Q: How does a helical binder cover a beta sheet whose face is largely greasy but has charged groups at its rim?

A: In general, nonpolar side chains must fit the surface closely, while polar groups need partners or access to water. Here the sheet belongs to a late embryogenesis abundant protein LEA-2 subgroup domain-containing protein from Hyphomicrobiales. All structures, and all verdicts on whether binding rises, falls or holds, are computed rather than measured.

Q: The target sequence is: MNGFYAGYFAGGAGNGLAMFVIADGKISGADMAGVSFDGAFGEDEEGKLTGTVSVQVPPGVTVVQGVTAPAQGLTYEVPFVFPMKFDKEPFLELRTPLGNVNVRLQKVRELP

The starting minibinder, 71 residues long, is: MTIRERIRKKLEELSKKYPGLDIEPGENALYSVYLKAKKRGKDPKEIQKGLDEIAEVIYKMYARLIEIINN

Predicted structure:
């Protein structure tokens, strides 16, 4: 599952587009509004991918959940449990501290 | 040309082809991802190719969304 992924996000107040690189159980990403994503995951005992993504929102940016980051910025963490073939799902639901977000991930390129 | 300048040039090309997105937030974000992947020992040329392809997919998706909203 190492690779480059495009993401489409839908929240209560809008939608967004993001880019991710997944390499060796680590996630690095960014969206078109300047939000950054850093995460990690491993395989759990049920064969699912379990981990967290730290989300860093620059000052003044409004996320798809409808929250606008204050002058110091906003950082929050999102735990997730995804099926192994997560990029074959039409979308996945994420429960974030700021509200629910649906995401669709599409692998764009392999990363050797 | 620096990696940041290359990223900006690519986004400028995509913005002409698929208008509607600001370049600066995308440039900053892609450069950050590039640096992190490079620190993990990934080949800079493979990172660049992957980021170019992601950016193209994202700009196409945005342009399609704008067409749907306006039509």
């Amino acid at each position: 599952m190492n690779g480059f992924y495009a993401g489409y996000f839908a929240g209560g107040a809008g939608n967004g587009l993001a880019m991710f690189v997944i390499a060796d159980g680590k996630i690095s990403g960014a969206d078109m509004a300047g939000v950054s994503f850093d995460g990690a995951f491993g395989e759990d005992e049920e064969g699912k991918l379990t981990g967290t993504v730290s989300v860093q929102v620059p000052p003044g940016v409004t996320v798809v959940q409808g929250v606008t980051a204050p002058a110091q910025g906003l950082t929050y963490e999102v735990p997730f449990v995804f099926p192994m073939k997560f990029d074959k799902e039409p979308f996945l639901e994420l429960r974030t501290p700021l509200g629910n977000v649906n995401v669709r991930l599409q692998k764009v390129r392999e990363l050797p | 040309m620096t990696i940041r300048e290359r990223i900006r040039k690519k986004l400028e090309e995509l913005s002409k082809k698929y208008p509607g997105l600001d370049i600066e937030p995308g440039e900053n974000a892609l450069y950050s991802v590039y640096l992190k992947a490079k620190k993990r020992g990934k080949d800079p040329k493979e990172i660049q190719k992957g980021l170019d392809e992601i950016a193209e997919v994202i700009y196409k998706m945005y342009a399609r969304l704008i067409e749907i909203i306006n039509n």

How do they meet?

A: Binder helices 2 and 3 lie across the sheet. Each mutant is compared with the baseline, the best design so far. Residues belong to the binder unless marked as the target's.

Q: What does K36I do in helix 2?

A: It ranks lower. K36 rests against target S28 and forms a salt bridge with target D38. Isoleucine cannot pair with that charge, which may be why the mutant has no reliable pose.

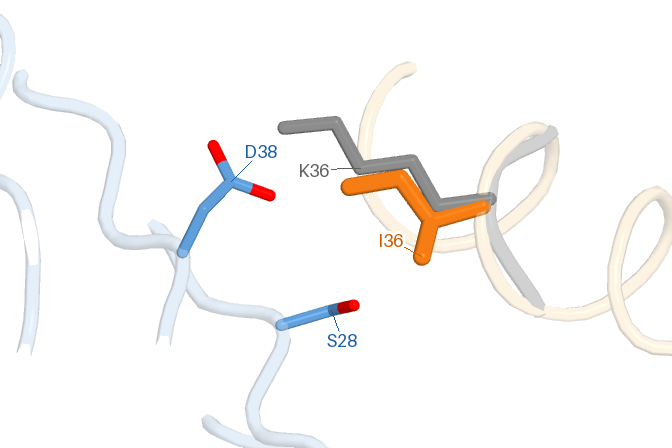
K36I overlaid on the baseline pose near target S28 and D38, with the old side chain gray, the new one orange and target residues blue. Throughout, dashed lines are the polar contacts of just the one model drawn; the text counts only contacts that most of the models share.

Q: And E46D, in helix 3?

A: This mutant also ranks lower. E46 only grazes target F4, R109 and P112, and the mutant cannot be placed confidently, so the contacts leave the drop unexplained.

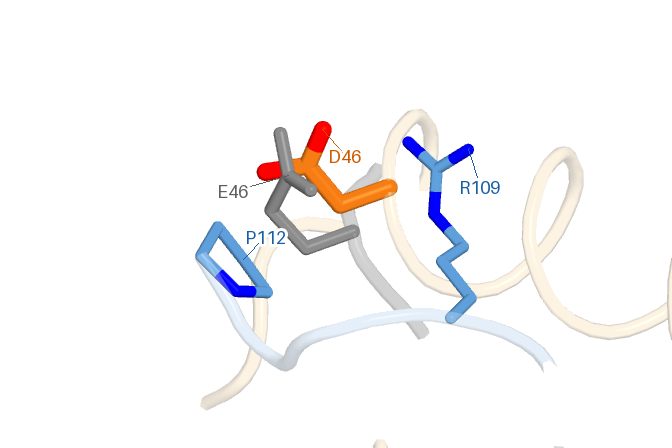
E46D beside target R109 and P112.

Q: What about G26M, A29L and G50L together?

A: The trio ranks below the baseline. G26 lies at the edge of contact with target M32, as does A29 with target A30 and D31, and G50 with target F4 and R109. Larger side chains may crowd the interface, but the pose is uncertain and no single swap can be blamed.

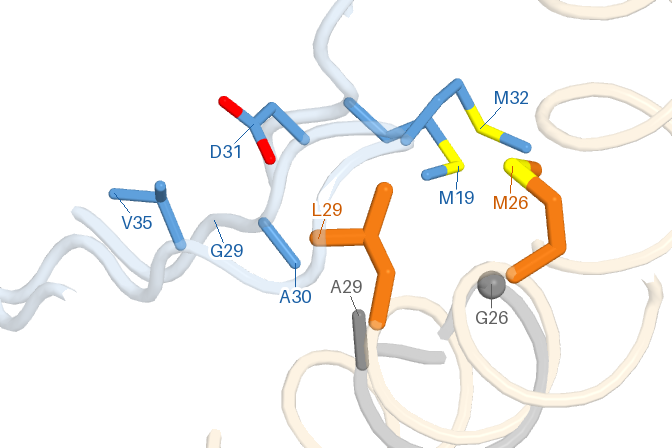
A29L and G26M overlaid on the baseline pose near target A30, D31 and M32.

Q: How does G26V fare alone?

A: It ranks higher and becomes the baseline. Valine packs against target M32, which glycine hardly reaches, and probably helps by covering that nonpolar side chain. Along the same helix, V33 gains contact with target M19, and K36 gains hydrogen bonds to target S36 and the backbone of target G29.

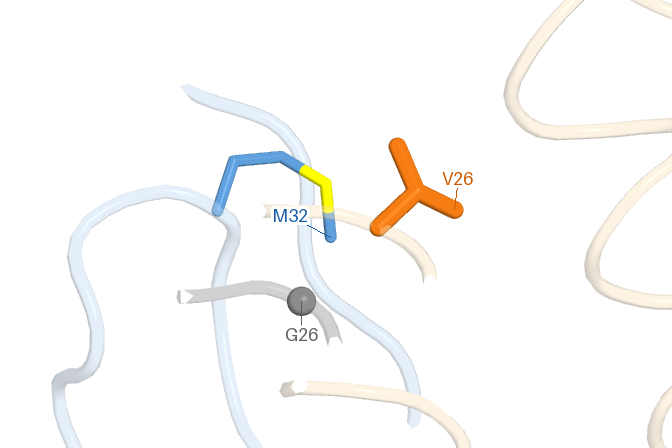
G26V next to target M32.

Q: What happens with E53Y in helix 3?

A: The design ranks far lower, with no dependable pose. E53 lies against target V108 and R109, forming a salt bridge with the latter. Tyrosine removes the charge and adds a bulky ring, and this mutant alone cannot separate those effects.

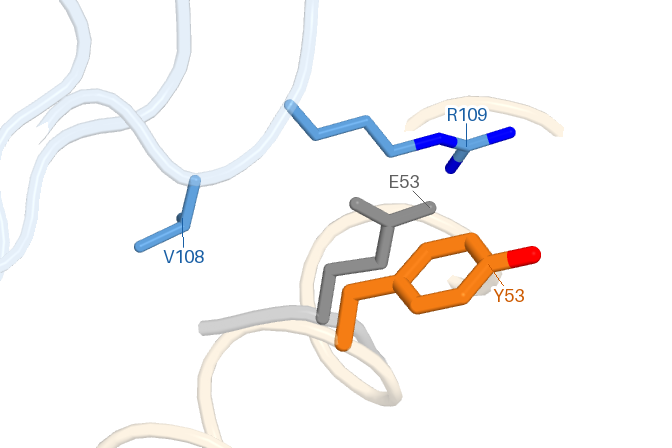
E53Y with target V108 and R109.

Q: And G50W, a turn earlier?

A: That ranks far lower too. G50 just brushes target F4 and R109. No convincing pose emerges with tryptophan, plausibly because the helix runs too close to the sheet for a large side chain.

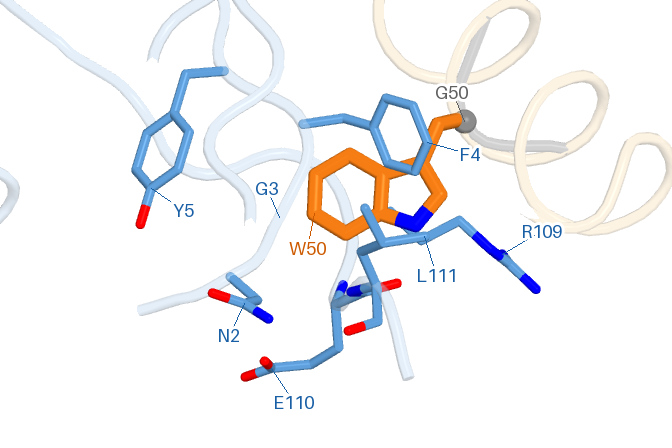
G50W overlaid on the baseline pose near target F4, Y5, R109 and L111.

Q: What comes of K36Q?

A: A lower rank, and an uncertain pose. In this baseline, K36 bonds to target G29, S36 and D38. Glutamine can form hydrogen bonds but, like isoleucine, is neutral, suggesting that the positive charge matters.

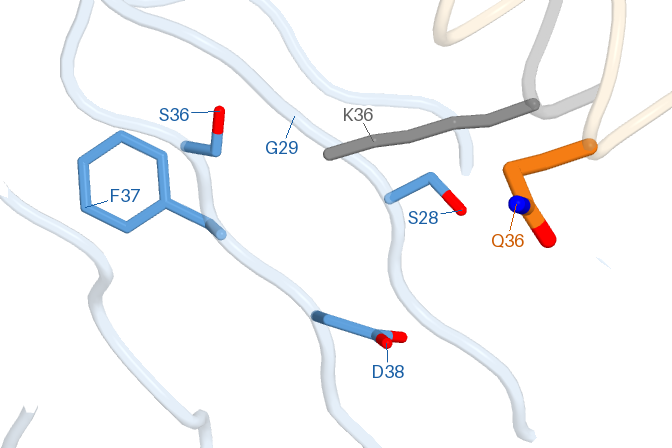
K36Q among target S28, G29, S36 and D38.

Q: Where does I54Y land?

A: Far below the baseline. From helix 3, I54 nestles among target F4, M19 and V108. The mutant lacks a trustworthy pose; tyrosine is probably too large for this nonpolar spot.

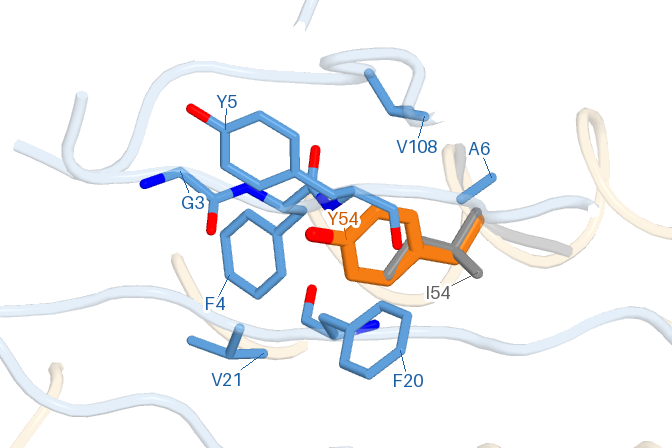
I54Y overlaid on the baseline pose near target F4, Y5, A6 and V108.

Q: And Y62F, further along that helix?

A: It ranks lower. Y62 leans on target L17, and without its hydroxyl the complex is no longer confidently predicted. That packing contact does not explain why.

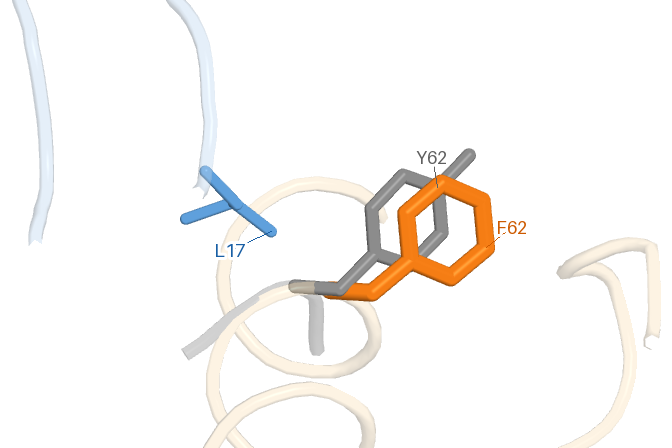
Y62F beside target L17.

Q: What does L30A do in helix 2?

A: It ranks far higher and is carried forward. Both leucine and alanine touch target M19, so the smaller side chain may let the helix settle better. V33 gains contact with target A30, I54 reaches target Y5, and R40 hydrogen-bonds to the backbone of target A23. Some packing is lost, including that of I58 on target L17.

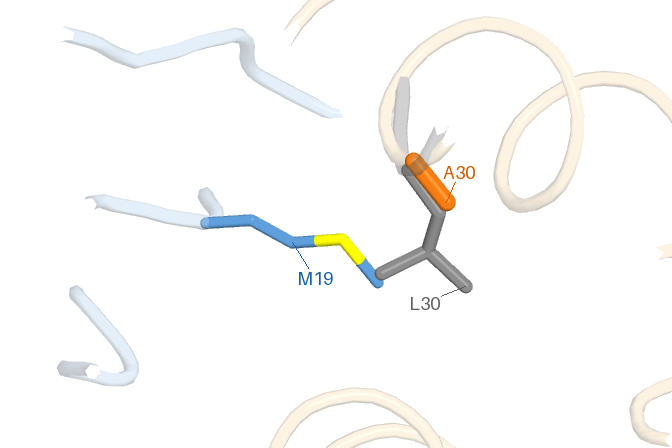
L30A against target M19.

Q: How about K42I, in the loop between the two helices?

A: The mutant ranks higher, making it the new baseline. K42 forms a salt bridge with target D24 and touches target L111. Isoleucine keeps only the L111 contact, and A37 loses touch with target V21. A nonpolar neighbor for that leucine seems worth more than the charge pair.

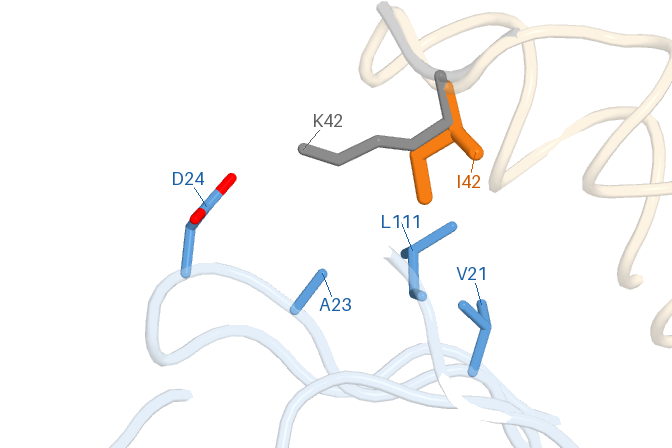
K42I near target V21, A23, D24 and L111.

Q: What does E46D do on this baseline?

A: It ranks about level, so E46 stays. Glutamate now pairs with target R109 and packs against target P112, while the shorter aspartate only skims target F4, L111 and P112. The salt bridge appears dispensable here, and the same swap evidently can fare differently as its surroundings change.

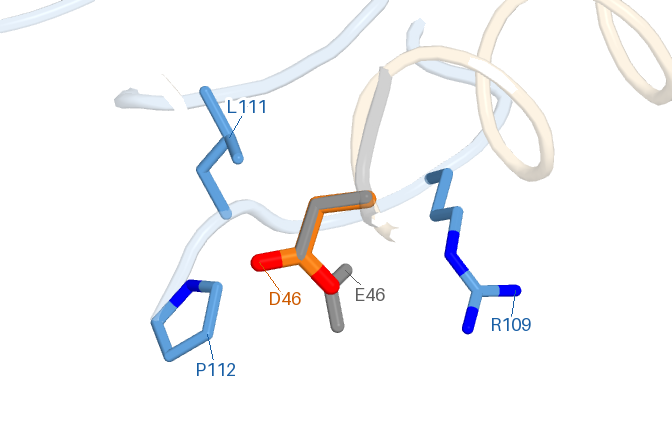
E46D with target R109, L111 and P112.

Q: What about combining R40M, I54V and I58F?

A: Together they rank higher, and all three enter the baseline. M40 trades arginine's hydrogen bonds to target A23, K26 and S28 for packing on target V21, K26 and I27. V54 keeps the same partners as isoleucine. Where I58 touches only target M19, F58 spreads across target A6, Y8, L17, A18, M19 and M32. Broader nonpolar coverage is a likely reason, though no swap can be credited separately.

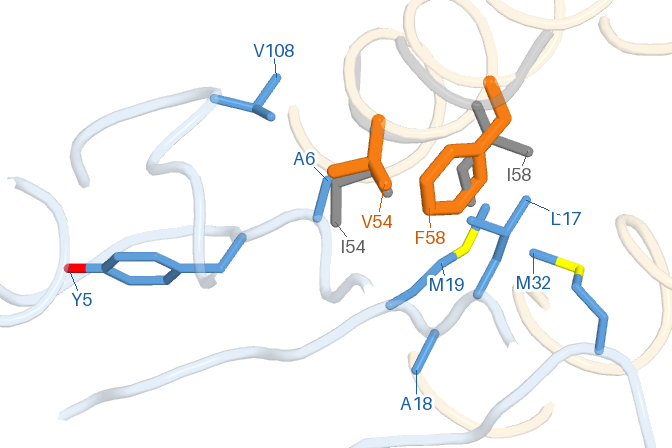
I54V and I58F over target A6, L17, M19, M32 and V108.

Q: And M61N in helix 3?

A: The rank drops. M61 lies on target Y8 and L17, whereas asparagine makes no lasting contact. It is probably too short and polar for this patch, and new contacts from L65 and I69 to target Y8 do not compensate.

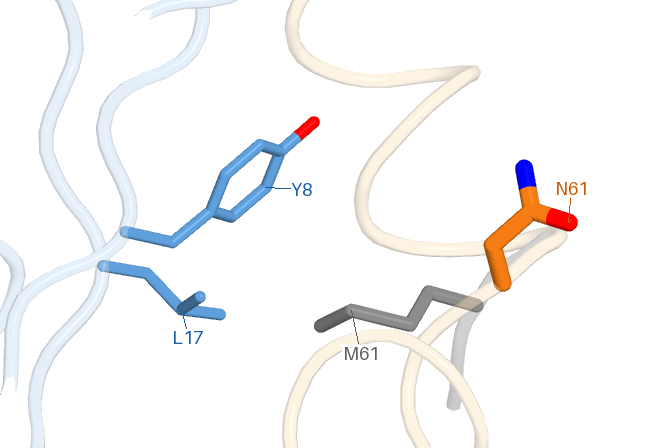
M61N beside target Y8 and L17.

Q: What does reversing a charge with E53K do?

A: The rank is essentially unchanged, and E53 is kept. Lysine gives up the salt bridge to target R109 and packs against target V108. The fall with tyrosine may therefore reflect its ring more than the lost charge, although the baselines differ.

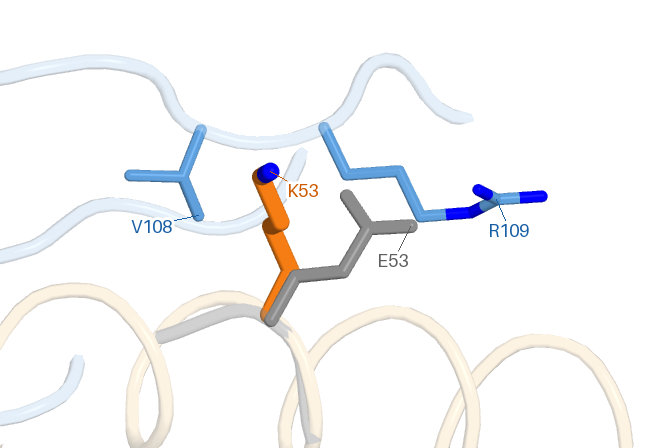
E53K near target V108 and R109.

Q: How do V33I, L51W and M61V fare together?

A: They rank far lower. Relative to valine, I33 exchanges target A30 for target S28. Position 51 shifts from target F4 to target M19, and V61 loses target L17 while scarcely reaching target Y8. Central crowding or lost packing at 61 could be responsible, but the effects cannot be separated.

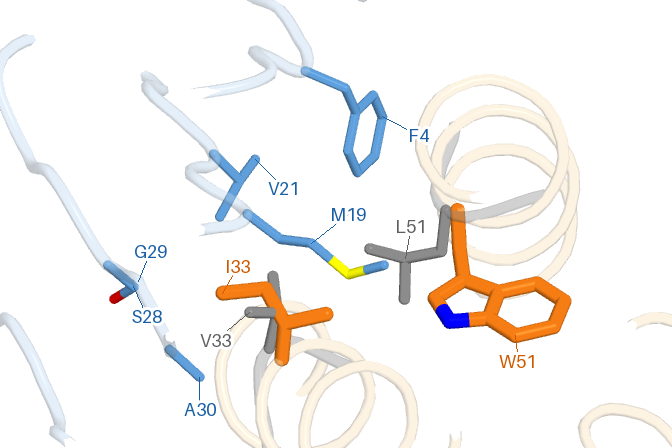
V33I and L51W among target F4, M19, V21 and S28.

Q: And I42V?

A: It roughly ties with the baseline, which keeps I42. Both side chains touch target L111, so the extra carbon seems to matter little.

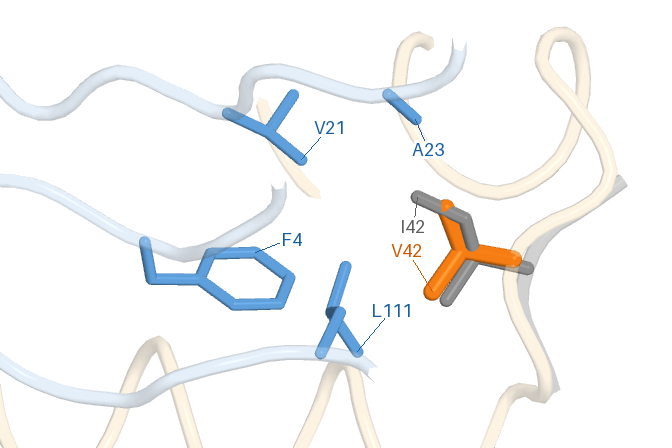
I42V near target F4, V21, A23 and L111.

Q: Which design is best overall?

A: The one carrying G26V, L30A, R40M, K42I, I54V and I58F. It ranks far above the start and has a confidently predicted interface.

Its sequence is: MTIRERIRKKLEELSKKYPGLDIEPVENAAYSVYLKAKKMGIDPKEIQKGLDEVAEVFYKMYARLIEIINN

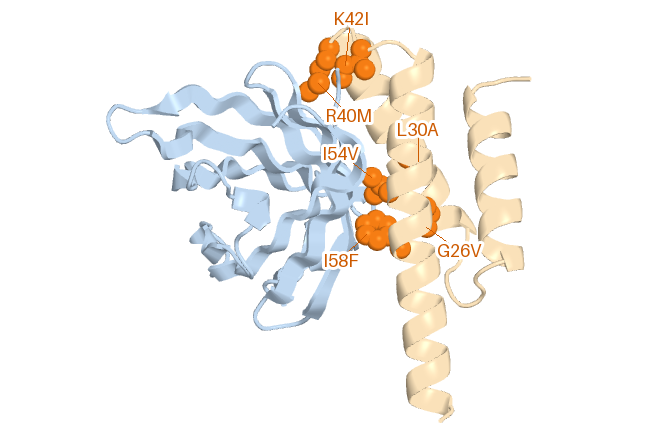
The whole final complex, with the target pale blue, the binder pale orange and side chains that differ from the start as orange spheres.

Q: So what does this target want from a binder?

A: The predictions favor a nonpolar face with carefully matched sizes. On helix 2, that means valine at 26 beside target M32, with a small alanine at 30 and V33 over target M19. On helix 3, compact V54 and aromatic F58 cover the center, while M61 reaches target Y8 and L17. The evidence supports M40, V54 and F58 only as a set.

At the rim, the predictions favor isoleucine or valine at 42 against target L111, and lysine at 36 facing target D38. Either salt bridge to target R109 appears individually expendable in the later designs. They disfavor large rings at 50, 53 and 54, a neutral residue at 36, a short polar one at 61, and removing the hydroxyl of Y62.